Substitutions in a nanobody against a Bacteroidota ester cyclase

The starting design was a 112-residue nanobody that had no reliable modelled pose on its target, an ester cyclase from a Bacteroidota bacterium. All structures and outcomes here were computed, not measured.

Target: MNKNEELVRNVFKVWETGNTEEIEQYTDSNFMEHTPDPAFKSDKKGIEYVKDLISTYREAFSNLKVDIKQVITNENKAVVYSTFKGKHTGMLNDIPPTNKEVSFDNIDIMEINNGKISGHWGIADNLNLMMQIGVLTEAELHPH

Starting nanobody: EVQLVESGGGLVQAGGSLRLSCVASGISISSDALAWYRQPPGNERDWVATIKGSRTWYADSVKGRFTVSRDNAKNTLYLQMNSLEPEDTATYYCWDIDDDIWGQGTLVTVSS

Modelled complex:
Amino acid sequence: MNKNEELVRNVFKVWETGNTEEIEQYTDSNFMEHTPDPAFKSDKKGIEYVKDLISTYREAFSNLKVDIKQVITNENKAVVYSTFKGKHTGMLNDIPPTNKEVSFDNIDIMEINNGKISGHWGIADNLNLMMQIGVLTEAELHPH
Amino acid sequence: EVQLVESGGGLVQAGGSLRLSCVASGISISSDALAWYRQPPGNERDWVATIKGSRTWYADSVKGRFTVSRDNAKNTLYLQMNSLEPEDTATYYCWDIDDDIWGQGTLVTVSS
């Protein structure tokens, strides 16, 4: 396992443990999030945004697991395809708990400098998540 | 025998207060996510409040008037309801979300 793959796998372990202070070991002090979730309100930036995001997910979902499907690396980037799994037992923004099992895919692109993550782009399958917890139906998603 | 039992409901005038209790037996609630729901007469069950760890959340209609809390030593969930309005009239249920156990409910009637 190369160093960049080990780094990103360690980041996702923080999502499973909730020890958010550990994210500082893996993240550059000048870290930038390029795709903040517009539905997730936070005025925090850099590392503190990442900690806040992790805490929000862990509060919303019990037994959160990250099943890493693929990791593609080069010298200064890693792309991670993963599935997040858990149980909706807490607040997800304004959505009260539903006790539904969830499983939703994520793609994360990480920029890596000097052995630390310095940038992130991400897409989560929030549409699938919202359907699983009953917030959206297929009828509401009709494209035309 | 796993049970959640609500109590403390009753008839109260608008502007009054009530404290509901939900006592758990056969399970420990100390690490669980817990919620209060209410069902107005002839309506669906609506979310009121959630407590998980040290965090609490409230529906907009009750924010600032209701407070959810828990006493782990007594294995009891509480809902303090202040400044009650006739629209708060409902049967109130507690829910242990992690174990998926509901109480039987306690009726609250707020008269104008």

Numbering is sequential along each chain rather than by an antibody scheme. Each mutant was made from, and compared with, the best design so far, called the baseline.

Mutant 1. K52L replaced a CDR2 lysine that had no assignable contacts. When it was introduced, the predicted verdict for binding was impairment. The leucine version also lacked a dependable pose, so contacts could not explain the loss.

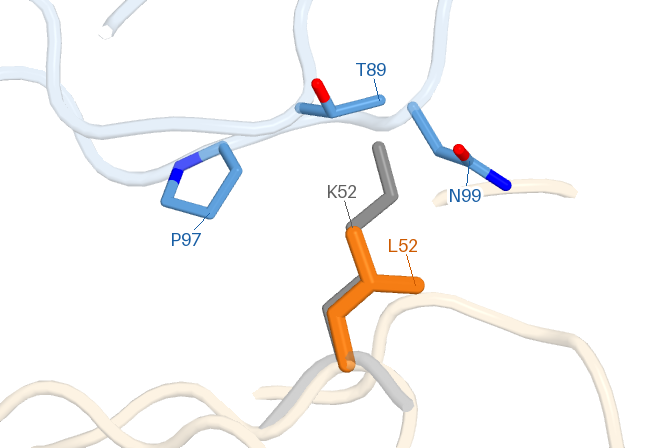
K52L near target Thr89, Pro97 and Asn99, with the old binder laid onto the new pose (old side chain gray, new orange, target residues blue). The close-ups each come from a single predicted structure, whose polar contacts are dashed; the description keeps to bonds found in a majority of the models.

Mutant 2. T50V changed another CDR2 residue without a defined partner. With it in place, the binder plausibly bound better, according to the prediction. A credible pose emerged, with Val50 against target Met91 and Pro97. Swapping a hydroxyl for a methyl probably suited these nonpolar loop residues. This became the baseline.

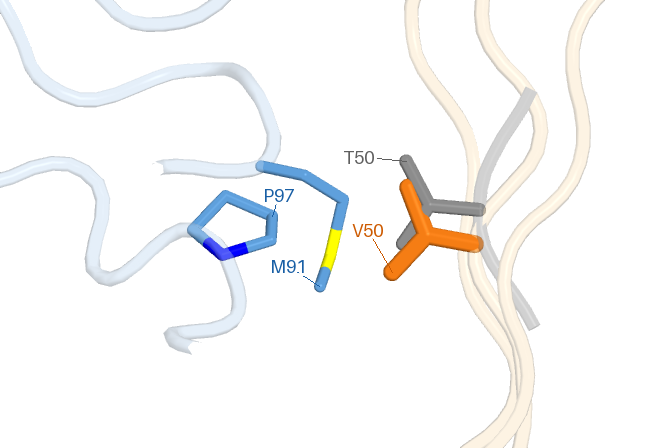
T50V beside target Met91 and Pro97.

Mutant 3. I97L+D100L altered CDR3, where Ile97 lay against target Thr89, Pro97 and Asn99, and Asp100 against Asn99. For this binder, predicted association was strongly disfavored relative to the baseline. The pose became uncertain. Either leucine's different branching at 97 or the lost polar group at 100 could have been responsible.

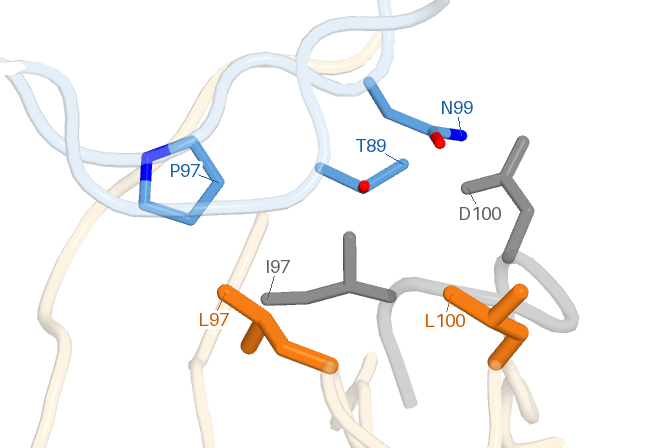
I97L+D100L with target Thr89, Pro97 and Asn99.

Mutant 4. I97V shortened the isoleucine touching target Thr89, Pro97 and Asn99. For this variant, predicted affinity rose sharply. Val97 kept all three partners, and its backbone hydrogen-bonded to Asn99. A smaller side chain with the same branching may have let the loop settle closer, though that bond did not persist in later models. The substitution was carried forward.

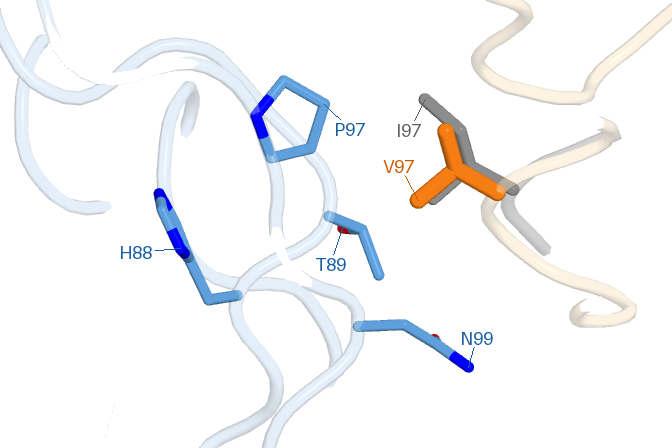
I97V among target His88, Thr89, Pro97 and Asn99.

Mutant 5. K52R replaced a lysine that now hydrogen-bonded to the backbone of target Glu59. With it, the modelled hold on the target loosened. Arg52 formed a salt bridge with Glu59 and bonded to the Thr89 backbone, while binder Asp100 gained a hydrogen bond to target Asn99. These additions apparently did not make up for lysine's original backbone bond.

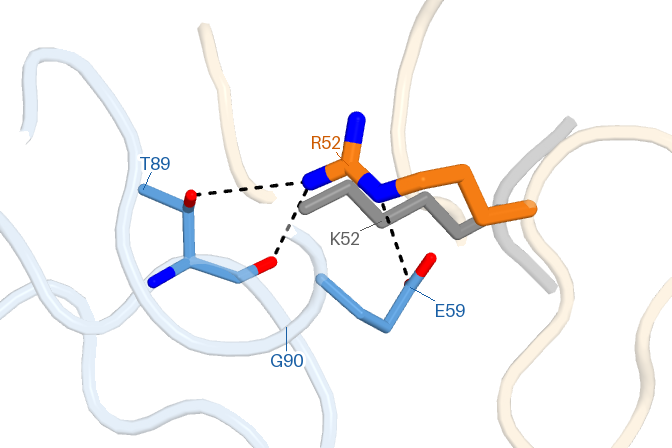
K52R with target Glu59, Thr89 and Gly90.

Mutant 6. T56I+D99R changed a CDR2 and a CDR3 residue, neither in regular contact with the target. The pair made predicted binding stronger. Neither new side chain found a steady partner, so contacts did not explain the gain, and neither could be credited alone. Both joined T50V and I97V in the baseline.

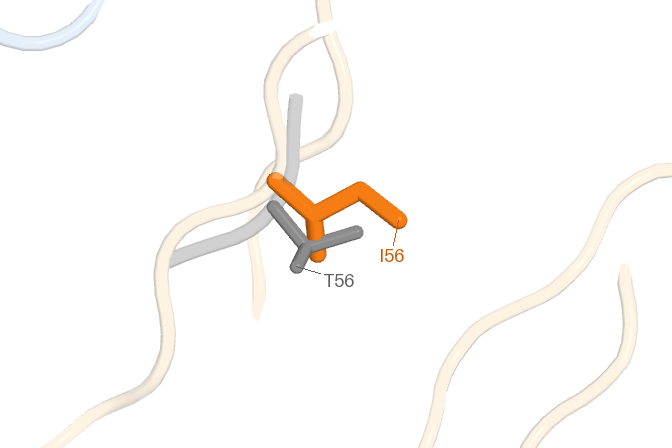
T56I, with no target residue close enough to be drawn.

Mutant 7. V50S+D98R replaced the valine on target Met91 and Pro97, and a CDR3 aspartate that grazed Lys87, Thr89 and Asn99. When both were introduced, the computed verdict was severe impairment. The nanobody shifted pose: Ser50 met target Pro96 and bonded to the Pro97 backbone, while Arg98 touched Met91, bonded to the Asn93 backbone and formed a salt bridge with Asp94. The new polar links seemingly could not replace the earlier fit.

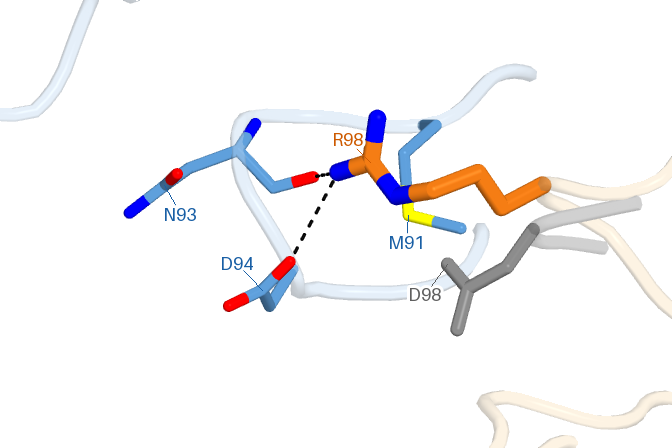
D98R with target Met91, Asn93 and Asp94, the old binder laid onto the new pose.

Mutant 8. A33K+V50Y enlarged a CDR1 alanine that brushed target Thr89 and the valine resting on Met91 and Pro97. With these in place, the binder was predicted to bind much worse. Tyr50 kept valine's partners, and Lys33 lay against Thr89 and hydrogen-bonded to it. Binder Lys52 lost its bonds to Thr89 and the Glu59 backbone, forming a salt bridge with Glu59 instead. The added bulk may have displaced it.

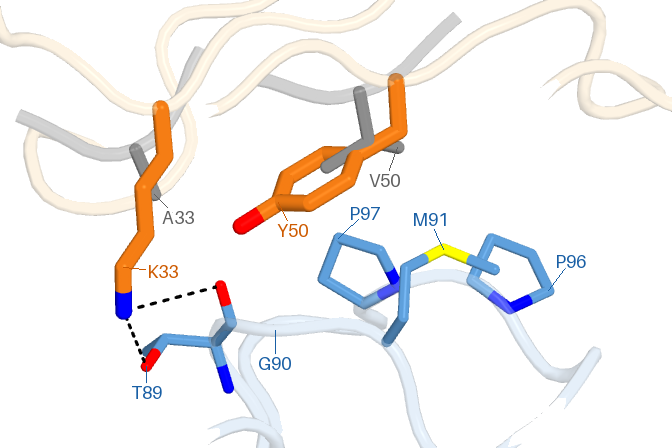
A33K+V50Y with target Thr89, Gly90, Met91, Pro96 and Pro97.

Mutant 9. A33S+S54E changed the alanine at the edge of target Thr89 and a CDR2 serine with no steady partner. For this binder, predicted association was on par with the baseline. Ser33 leaned on Thr89 and bonded to its backbone, Glu54 stayed free, and binder Lys52 gained packing against target Glu59. A small polar group seemed tolerable at 33, but the pair was not kept.

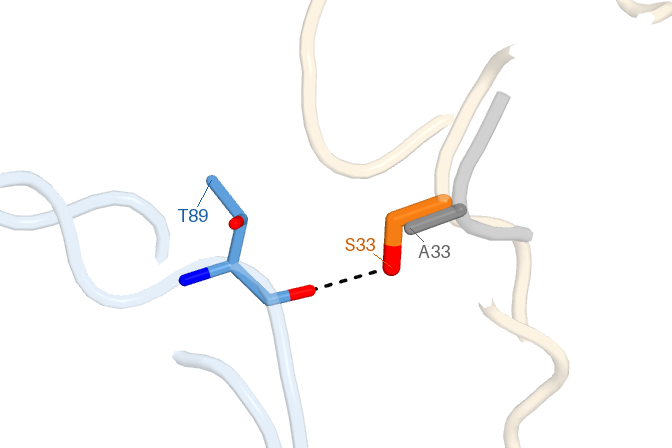
A33S beside target Thr89.

Mutant 10. A33G+D98R replaced two lightly engaged residues, Ala33 near target Thr89 and Asp98 near Lys87, Thr89 and Asn99. For this variant, predicted affinity fell steeply. Gly33 still skimmed Thr89, Arg98 skimmed only Lys87 and Asn99, and binder Lys52 gained packing against target Glu59. Such small shifts explained little, although glycine's flexibility or a positive charge near Lys87 might have hurt.

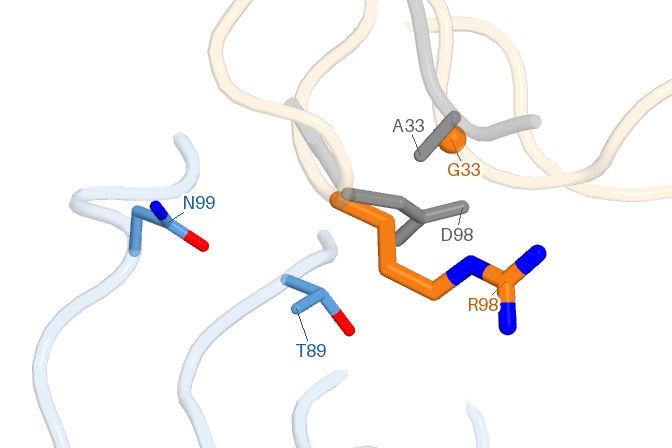
A33G+D98R with target Thr89 and Asn99.

Mutant 11. V97H put an imidazole ring where valine sat against target Thr89 and Pro97. With it, the modelled hold loosened greatly. No reliable pose remained. Histidine was probably too large and polar for a spot where even isoleucine had fared worse than valine.

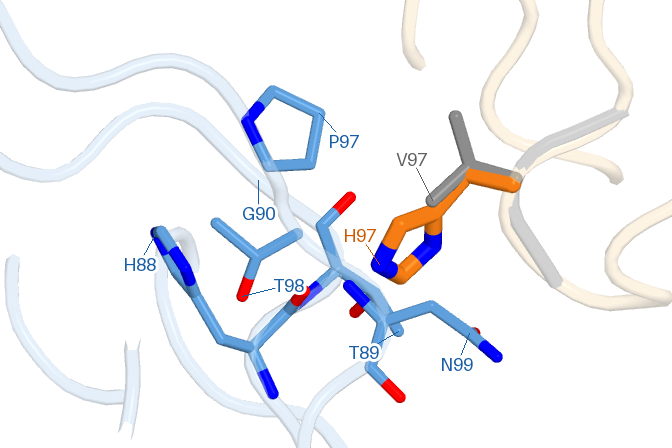
V97H laid onto the earlier design's pose, near target Thr89, Pro97 and Asn99.

Mutant 12. W57M removed a CDR2 tryptophan that spanned target Glu59 and Met91. It made predicted binding far weaker. Met57 reached only Met91, and binder Arg55 lost its salt bridge with Glu59. The broad ring likely both covered this surface and steadied the neighboring charge pair.

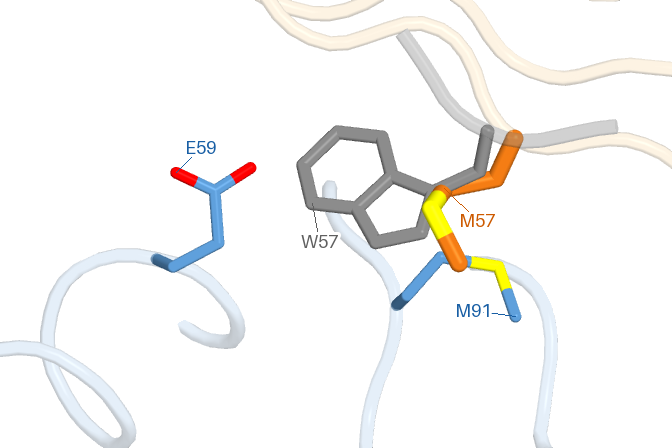
W57M with target Glu59 and Met91.

Mutant 13. D100E lengthened the aspartate lying against target Asn99. When it was introduced, the predicted verdict was heavy impairment. Glu100 kept the packing and added a hydrogen bond to Asn99, so the contacts did not account for the loss. The longer chain may have cost more to hold in place.

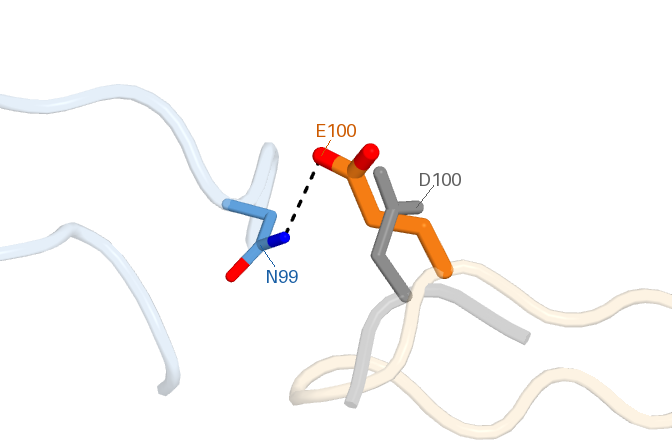
D100E beside target Asn99.

Mutant 14. K52R was tried on the updated baseline, where Lys52 bonded to the backbone of target Glu59 and both bonded to and rested on Thr89. With arginine in place, the binder was expected to bind much worse. Arg52 hydrogen-bonded to Thr89 and its backbone but lost the packing and, as in mutant 5, the Glu59 backbone bond. Lysine's compact tip probably bridged the two residues better.

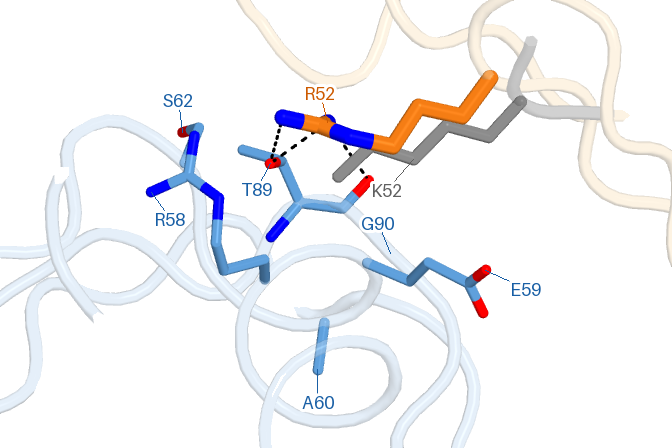
K52R among target Arg58, Glu59, Ala60, Thr89 and Gly90.

Mutant 15. V97D placed a charge where valine met target Thr89 and Pro97. For this binder, predicted association was strongly disfavored. The model no longer settled on a pose, plausibly because a carboxylate would shed water here without finding a countercharge.

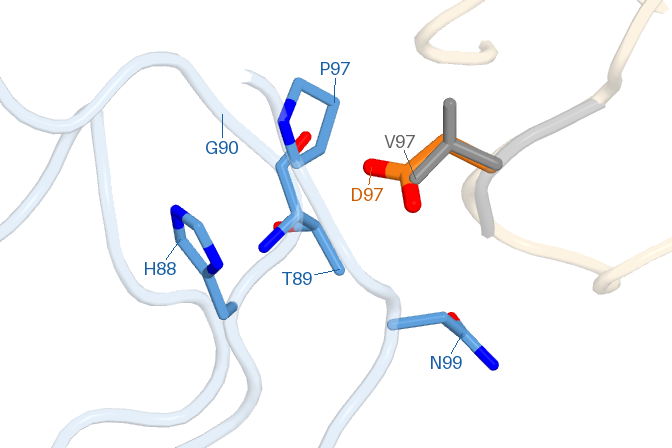
V97D laid onto the earlier design's pose, near target Thr89, Pro97 and Asn99.

Mutant 16. V50D+D100R changed the valine on target Met91 and Pro97 and the aspartate on Asn99. For this variant, predicted affinity dropped sharply, and no trustworthy pose was left. An acid against nonpolar residues and a charge reversal at 100 were both possible causes.

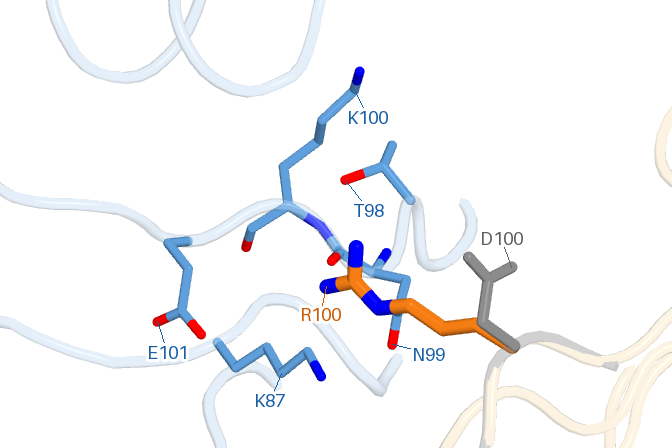
D100R laid onto the earlier design's pose, near target Lys87, Asn99 and Lys100.

Mutant 17. V50T restored the original residue where valine touched target Met91 and Pro97. With it, the modelled hold loosened considerably. Thr50 had the same partners and nearly the same shape, which pointed to the cost of burying its hydroxyl, mirroring mutant 2.

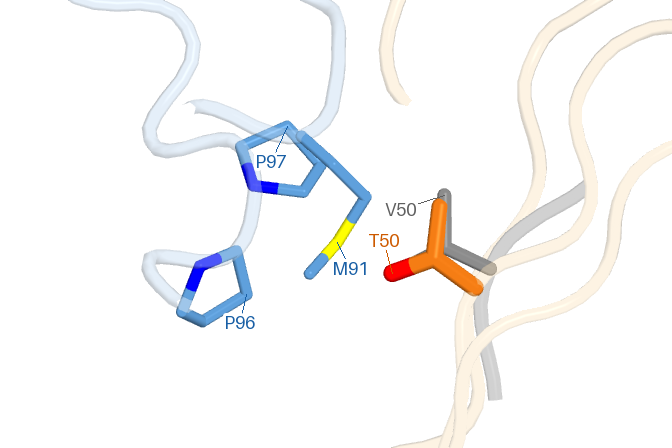
V50T with target Met91, Pro96 and Pro97.

Mutant 18. D98N neutralized the aspartate that grazed target Lys87, Thr89 and Asn99. It made predicted binding much weaker. Asn98 remained in faint contact with Lys87 and Asn99 only. Since both D98R mutants also fared poorly, the negative charge may have mattered, perhaps by attracting Lys87.

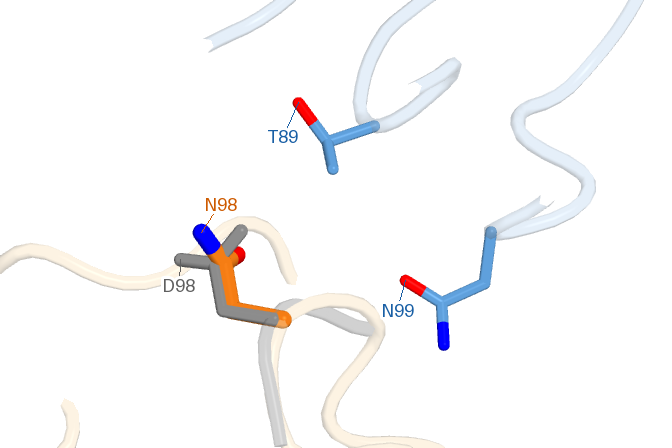
D98N with target Thr89 and Asn99.

The best design overall was mutant 6, carrying T50V+T56I+I97V+D99R. It was predicted to bind far better than the start, with a moderately confident interface.

Final nanobody: EVQLVESGGGLVQAGGSLRLSCVASGISISSDALAWYRQPPGNERDWVAVIKGSRIWYADSVKGRFTVSRDNAKNTLYLQMNSLEPEDTATYYCWDVDRDIWGQGTLVTVSS

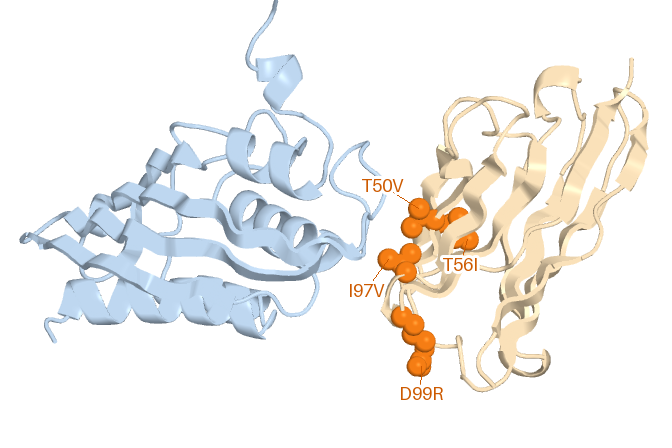
The whole final complex, with the target pale blue, the binder pale orange and side chains that differ from the start as orange spheres.

The predictions favored a binder that covered the target's loop from Thr89 to Pro97 with closely fitted nonpolar groups. Compact valines suited binder positions 50, against Met91 and Pro97, and 97, against Thr89 and Pro97. Framework Trp47 lay on target Met91 and Pro96, and CDR3 Trp95 on Pro97, Thr98 and Asn99, though neither was varied.

At the target's helical Glu59, the models favored binder Lys52 linking that residue's backbone to Thr89, Arg55 supplying a salt bridge, and the large ring of Trp57 reaching across to Met91. Near target Lys87 and Asn99, they preferred aspartates at binder positions 98 and 100. Ile56 and Arg99 were favored as a pair, for reasons the contacts left open.

The predictions argued against polar or bulky groups at 50 and 97, arginine at 52, methionine at 57, losing the charge at 98 and lengthening the side chain at 100. Extra hydrogen bonds and salt bridges often appeared in mutants predicted to bind worse, so preserving the close fit seemed to matter more than adding them.